Side-chain substitutions in a minibinder against cyclic pyranopterin monophosphate synthase

The target was cyclic pyranopterin monophosphate synthase, an enzyme of molybdenum cofactor biosynthesis. Its site combined a partly hydrophobic helical surface with a neighboring, more polar strand.

Target sequence: MSDLTHIDNKGRANMVDVSEKAVTKRTATARSIVYLPDVIMQQLTGGDIQTKKGAVFQTAIIAGIMAAKKTGELIPLCHPLGLDNCNIDIQVNDEDEVVILCTTTITAKTGIEMEALVGASVAALTIYDMCKAMSHDIVIKETKLIEKTGGKSDFRRDYQD

Starting binder, 63 residues: MTILELFRKYPPIVPPDVLRMFVENYANQIKTYPGDYTEDDREQLEQMKKEWIEIYKKWLESQ

The two are predicted to dock like this:
Amino acid sequence: MSDLTHIDNKGRANMVDVSEKAVTKRTATARSIVYLPDVIMQQLTGGDIQTKKGAVFQTAIIAGIMAAKKTGELIPLCHPLGLDNCNIDIQVNDEDEVVILCTTTITAKTGIEMEALVGASVAALTIYDMCKAMSHDIVIKETKLIEKTGGKSDFRRDYQD
Amino acid sequence: MTILELFRKYPPIVPPDVLRMFVENYANQIKTYPGDYTEDDREQLEQMKKEWIEIYKKWLESQ
Repeated sequence: MSDLTHIDNKGRANMVDVSEKAVTKRTATARSIVYLPDVIMQQLTGGDIQTKKGAVFQTAIIAGIMAAKKTGELIPLCHPLGLDNCNIDIQVNDEDEVVILCTTTITAKTGIEMEALVGASVAALTIYDMCKAMSHDIVIKETKLIEKTGGKSDFRRDYQD
Repeated sequence: MTILELFRKYPPIVPPDVLRMFVENYANQIKTYPGDYTEDDREQLEQMKKEWIEIYKKWLESQ
């Protein structure tokens, strides 16, 4: 039951308690889906939309990364965390929807799904902001958790859902 | 606007570790979707890496 690997030479459970909430590599991936009307999608060239304000998707990536790092300041019951990485992938699907995947990574005892959700959400809002002069019909359709790993239990949603 | 011009626009307000993650993100996009990026994009990535290192060094000295 209590495995000897969790007991130090004095029977202290401290390392066992920490081991059961072990510092592990943890990941979380969240998805946002944004509908952009044809007038905006016509500006898509080489994987991004160019405006006078700059490259839309790359600017959204910067904003999402910054927001993910600031999640502990924004979500009152989330404590600040030092992310190891935040990766944001923005692609357009066959239905003219912008699909944002935000993957956060930490080596810690706690998960980072809120950081992934915030990163995806702020990336979506940034796309909205940079494109809004072209149309009022932009819709942020959903933001949801897709995957988390490295904690007590993993979670994975089918990407297509 | 090029990706290098975008990168240069934000250093005063974007922390160095955010800039690192952005540069790594762009590198990963080029690796994952190589057909979407030109040789000029790859050259700009290398320049961003160099410039990020200098920004980070200066930031460390100011701590």

The target's helical surface included Q58, T59, I61, I62, I65, M66 and K69, and the strand contributed D84 through D89 and Q91. The binder's second helix lay across both, while its first helix met target Q58 and I62. All structures and binding effects described here were computed, and none was checked by experiment. Each design was made from the best one so far, the incumbent, and compared with it. Substitutions always refer to the binder.

1. I3L and L6P, both in the first helix, had a negative predicted effect. Binder I3 and L6 had rested against target Q58, with L6 also reaching I62, but the variant could not be placed reliably. Proline lacks the backbone NH that a helix uses for hydrogen bonding, making L6P the likelier cause, although it was not tested alone.

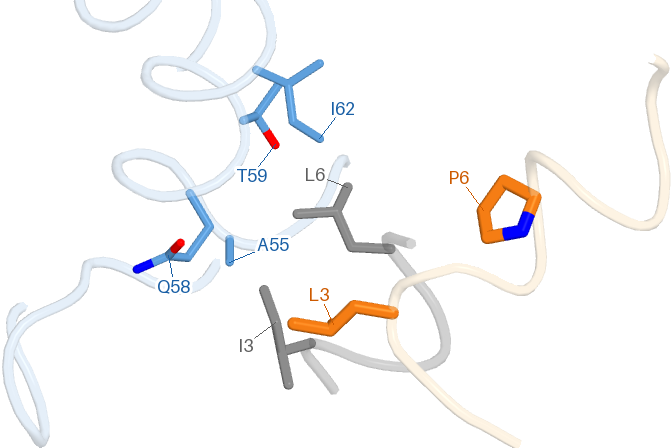
I3L and L6P laid onto the earlier pose near target A55, Q58, T59 and I62, with old side chains gray, new ones orange and target residues blue. These views use one predicted model apiece and draw its polar contacts as dashes; a bond that most other predictions lack is treated as absent in the text.

2. For Y33L, in the loop after the second helix, the predicted effect was strongly negative. The tyrosine had hydrogen-bonded to target D89 and lain against D89 and Q91. With leucine, no dependable binding arrangement emerged. Its side chain cannot form hydrogen bonds, which suggested that this end of the strand needed a polar partner.

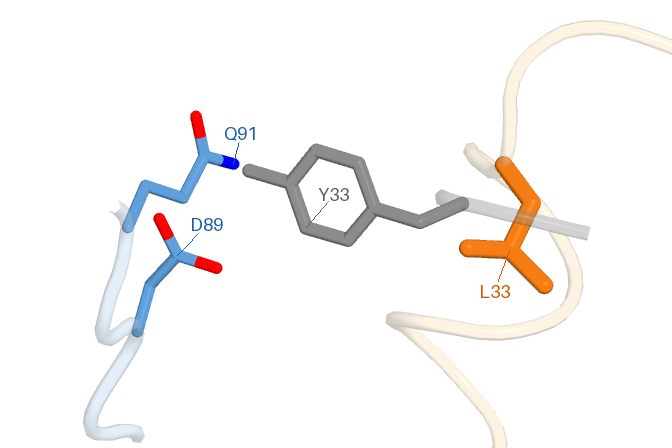
Y33L beside target D89 and Q91.

3. Combining P15L, N25F and Q29K gave a large negative predicted effect. Binder N25, in the second helix, had contacted target I61, N87 and I88 and hydrogen-bonded to the I88 backbone. Binder P15 had only grazed target M66, as Q29 had grazed target I88 and D89. The variant's placement was uncertain. Phenylalanine could not supply asparagine's hydrogen bond, but any of the substitutions might have contributed.

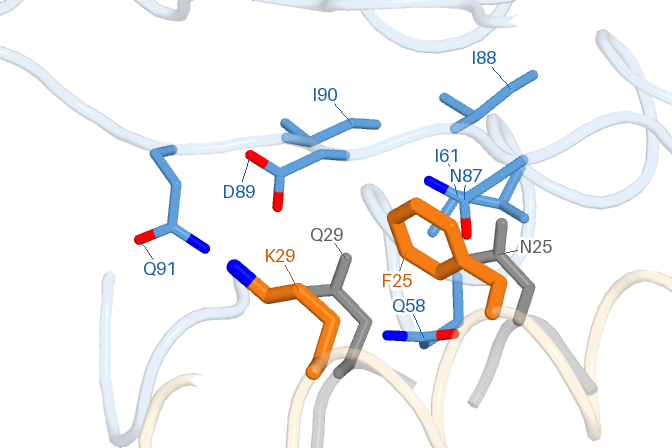
N25F and Q29K overlaid on the earlier pose, near target Q58, I61 and N87 through Q91.

4. I3E, L6T and D17G together were strongly negative in the prediction. They replaced the hydrophobic side chains facing target Q58 and I62 and removed the carboxylate that formed a salt bridge with target K69. No trustworthy pose remained. Lost packing, lost charge pairing and glycine's tendency to loosen a helix were all plausible causes.

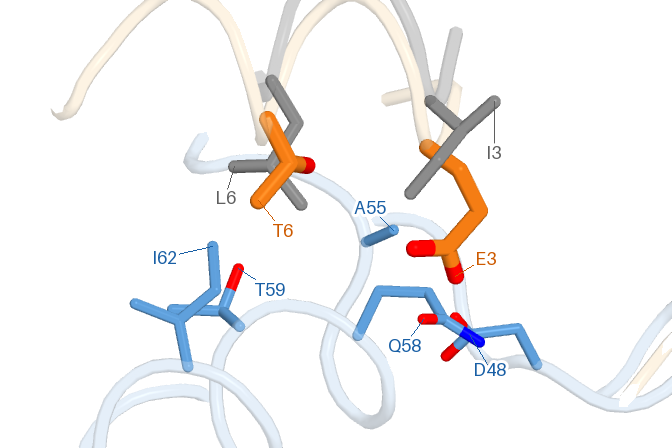
I3E and L6T on the earlier pose, with target D48, A55, Q58, T59 and I62.

5. Y33R had a positive predicted effect, and this design replaced the start as the incumbent. Arginine kept the contact with target Q91 and exchanged tyrosine's hydrogen bond to target D89 for a salt bridge. Taken with design 2, this suggested that D89 was well served by a hydrogen-bond donor and better still by a positively charged one.

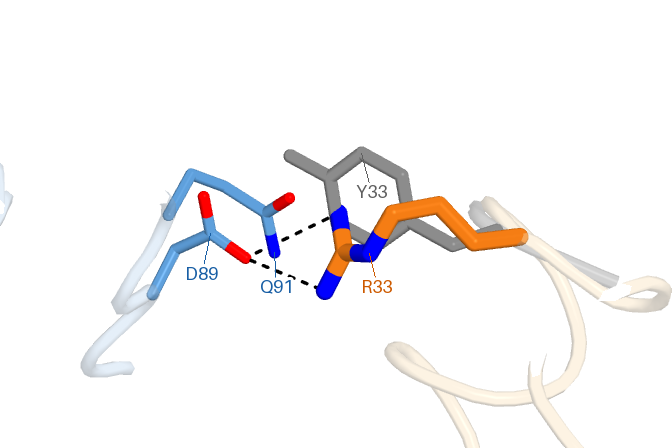
Y33R beside target D89 and Q91.

6. With N25S, N28R and R33N, the predicted effect was negative by a wide margin. In the incumbent, binder N25 had bonded to the backbone of target I88, N28 had brushed target N87, and R33 had paired with target D89. The new contacts could not be assigned with confidence. Serine may have been too short, and asparagine lacked the charge for a salt bridge, but the individual effects were not separable.

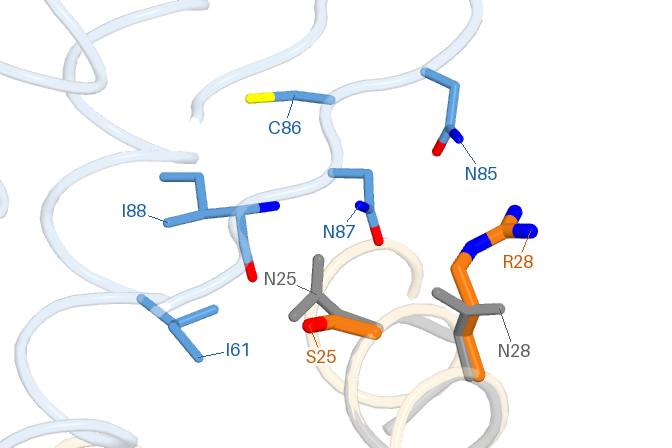
N25S and N28R superimposed on the earlier pose, near target I61 and N85 through I88.

7. V23I and E24N, in the second helix, were positive in predicted effect, and both were carried forward. Neither new residue touched the target steadily, and binder E24 had only skimmed target N85. Elsewhere, binder L6 regained contact with target I62, while binder R20 lost its hydrogen bond to the backbone of target D84. These contacts did not readily explain the gain.

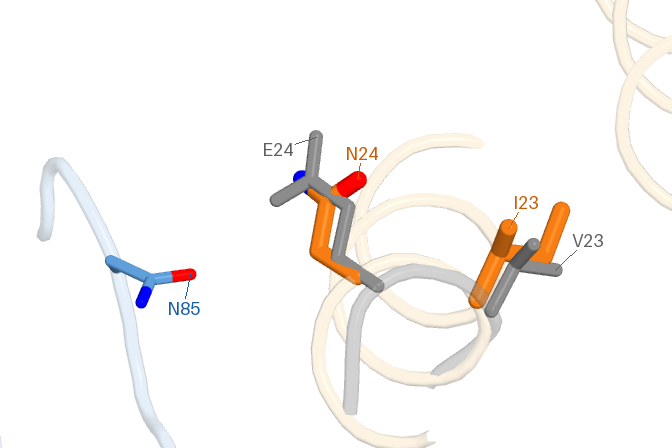
E24N and V23I with target N85.

8. I3V, L6F and Q47E produced a positive predicted effect and entered the incumbent together. Binder F6 kept leucine's contacts with target Q58 and I62 and added A55 and T59. Binder V3 scarcely reached Q58, and E47, in the third helix, had no steady partner. Binder V18 gained contact with target I62 as Y10 lost it, binder N25 left target I61, and binder Q29 lost a hydrogen bond to target Q58. The ring's broader coverage may have helped, but this design did not isolate it.

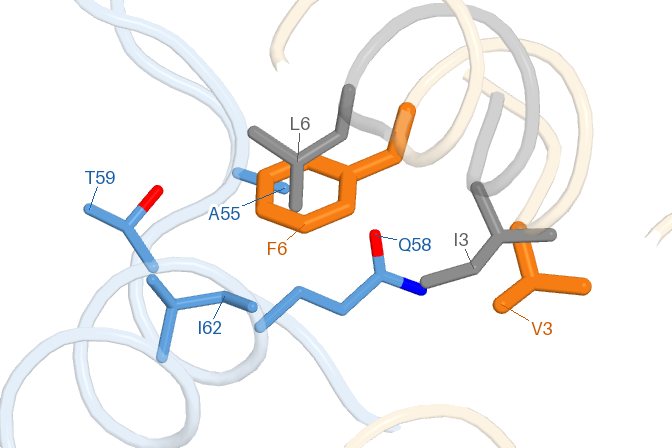
L6F and I3V beside target A55, Q58, T59 and I62.

9. On its own, N25F had a strongly negative predicted effect. Asparagine had sat against target N87 and I88 and bonded to the I88 backbone, whereas the variant found no reliable placement. One substitution from design 3 was thus enough to cause a large loss here, probably because a bulky ring could neither fit against the strand nor satisfy its backbone.

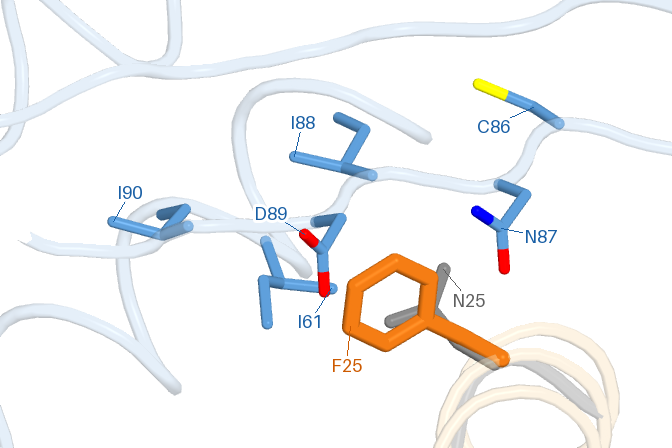
N25F laid onto the earlier pose, near target I61 and C86 through I90.

10. The predicted effect of F6L, V14A and N24Q was sharply negative. Binder L6 only brushed target T59 and I62, A14 lost valine's marginal contact with I62, and Q24 barely met target N85, like the asparagine before it. Binder V3, F7 and R20 gained contacts, but binder V18 left target I62, N25 no longer nestled against target I88, and N28 lost a hydrogen bond to target N87. The interface appeared to have shifted, with no single substitution identifiable as the cause.

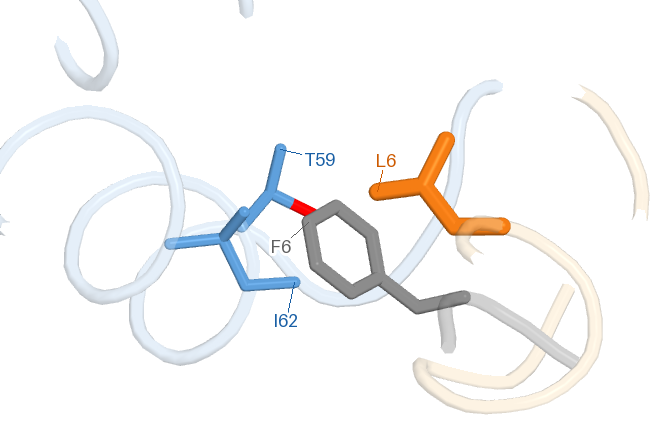
F6L near target T59 and I62, with the old binder laid onto the new pose.

11. M21I, in the second helix, was negative in the prediction. Methionine had spanned the site, touching target I65 and K69 on the helix and L83, N85 and C86 opposite. Isoleucine kept only I65 and C86, and binder V18 also lost target I62. Both side chains are hydrophobic, so methionine's length and flexibility probably made the difference.

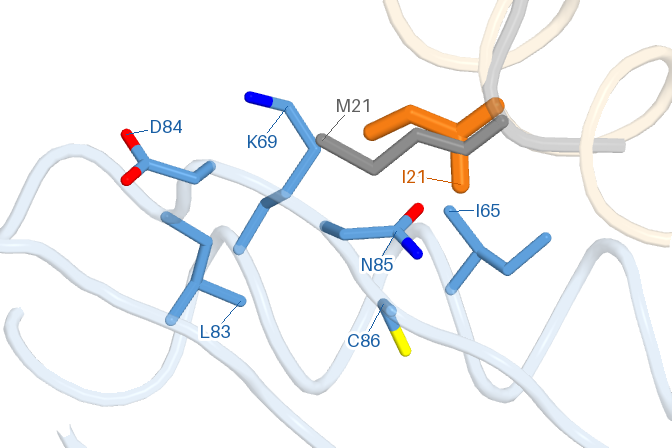
M21I among target I65, K69 and L83 through C86.

12. N25Y brought a large negative predicted effect. Where asparagine had fitted against target N87 and I88, tyrosine left the binder without a well-defined pose. Its hydroxyl can form hydrogen bonds, but at the far end of a rigid ring it was presumably misplaced for the I88 backbone.

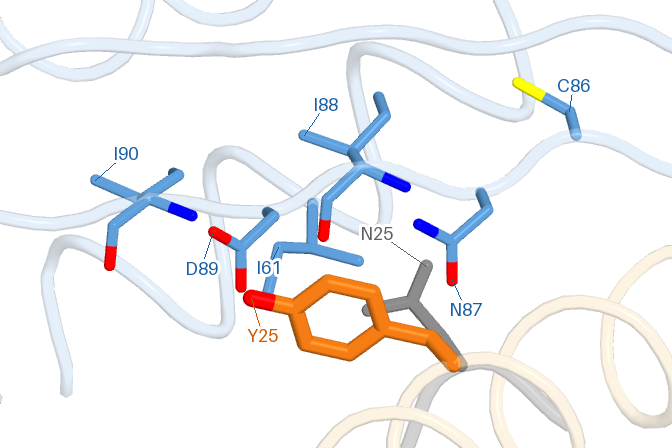
N25Y overlaid on the earlier pose, near target I61 and C86 through I90.

13. For M1L with N25L, the predicted effect was strongly negative. Binder M1 had made only glancing contact with target Q50, and the variant could not be positioned with confidence. Leucine is close to asparagine in size but nonpolar, which pointed to the hydrogen bond with target I88 mattering as well as fit. A contribution from M1L could not be excluded.

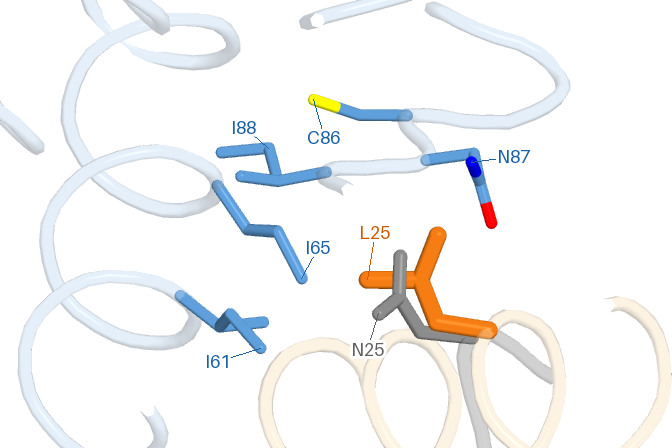
N25L on the earlier pose, with target I61, I65, C86, N87 and I88.

14. P11A, in the first helix, gave a positive predicted effect and was kept. Neither proline nor alanine contacted the target steadily. Elsewhere, binder R20 bonded to the backbone of target D84, binder N24 bonded to target N85, and binder N25 returned to target I61, although binder V18 lost target I62. Alanine suits a helix better than proline and may have indirectly helped the binder settle against the strand.

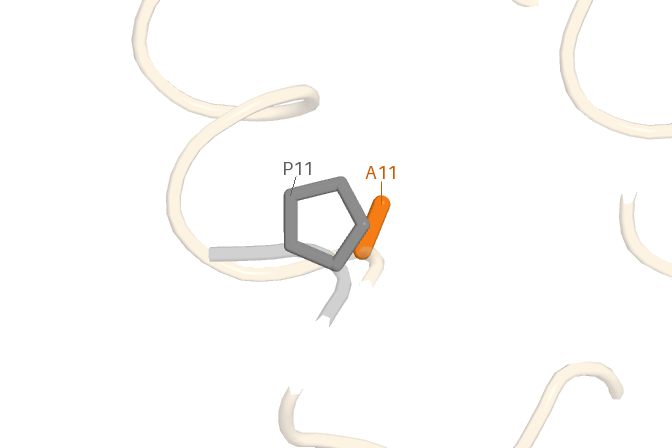
P11A, with no target residue close enough to be drawn.

15. F6L alone was about neutral in predicted effect, so the incumbent stayed. Leucine kept target Q58 and I62 but lost T59, which binder Y10 picked up. Binder M1 met target G54 and binder K9 bonded to the backbone of target K53, while binder R20 and N24 lost their hydrogen bonds to the strand. These changes may have offset each other. Phenylalanine was dispensable here, a caution against attributing designs 8 and 10 to position 6 alone.

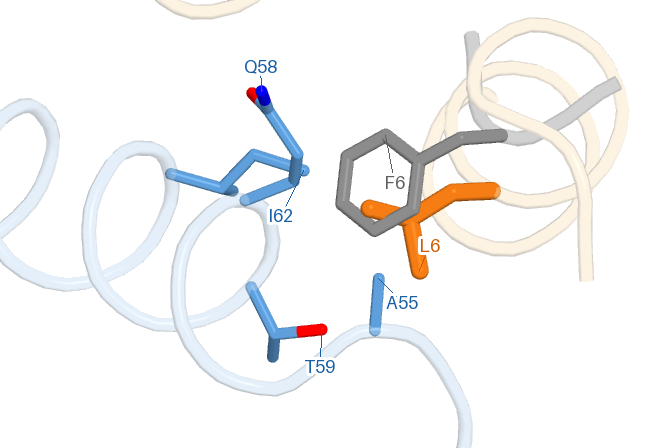
F6L beside target A55, Q58, T59 and I62.

16. F7Y left the prediction essentially unchanged and was not adopted. Neither ring made steady contact with the target from this first-helix position, so the added hydroxyl apparently had little to gain or disturb.

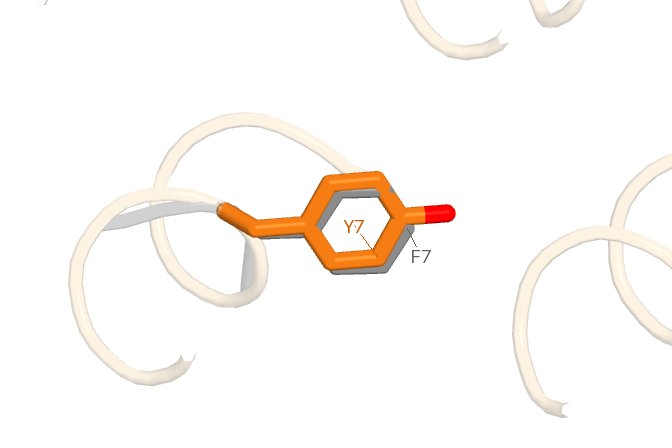
F7Y, with no target residue near enough to be shown.

17. Pairing N24R with R33L had a large negative predicted effect. Binder R24 kept the hydrogen bond to target N85, lay against that residue and bonded to the backbone of target D84, which binder R20 released. Binder L33 lost the salt bridge to target D89 and hardly reached Q91. Design 2 made leucine the likelier cause, although R33L was not isolated. Richer contacts at one position did not ensure a better design.

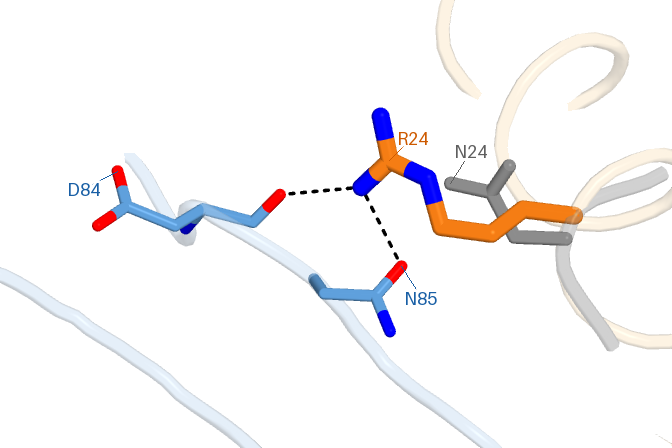
N24R beside target D84 and N85.

The best overall was design 14, whose predicted binding was far better than that of the start. It carried I3V, L6F, P11A, V23I, E24N, Y33R and Q47E.

Final sequence: MTVLEFFRKYAPIVPPDVLRMFINNYANQIKTRPGDYTEDDREQLEEMKKEWIEIYKKWLESQ

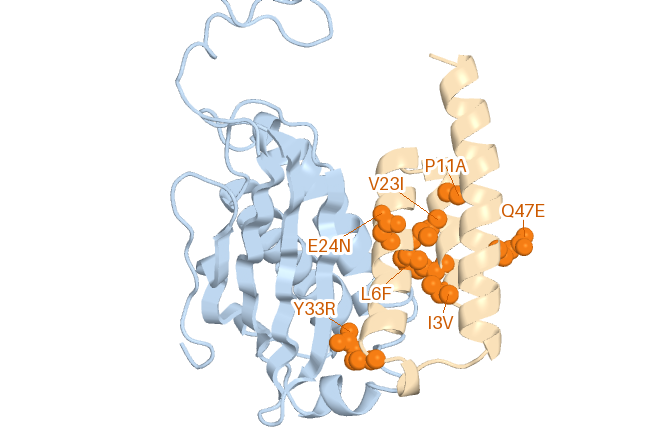
The final complex, with the target pale blue, the binder pale orange and side chains that differ from the start as orange spheres.

The predictions favored a binder that was hydrophobic toward the target's helix and polar toward its strand. In the confidently modeled final interface, binder F6, Y10, V14, V18 and F22 covered the helical surface, and binder D17 paired with target K69. Position 6 accepted either phenylalanine or leucine in the final background, while the others in this group were never varied alone. Between helix and strand, binder position 21 favored long, flexible methionine over branched isoleucine.

Along the strand, the predictions favored asparagine at binder position 25, bonded to the backbone of target I88, and arginine at position 33, paired with target D89. Binder R20 and N24 added hydrogen bonds to target D84 and N85, and away from the interface alanine was preferred to proline at position 11. The clearest things to avoid were aromatic rings at binder position 25 and leucine at 33. Evidence from combined substitutions also argued, less firmly, against leucine or serine at 25, proline at 6 and glycine at 17.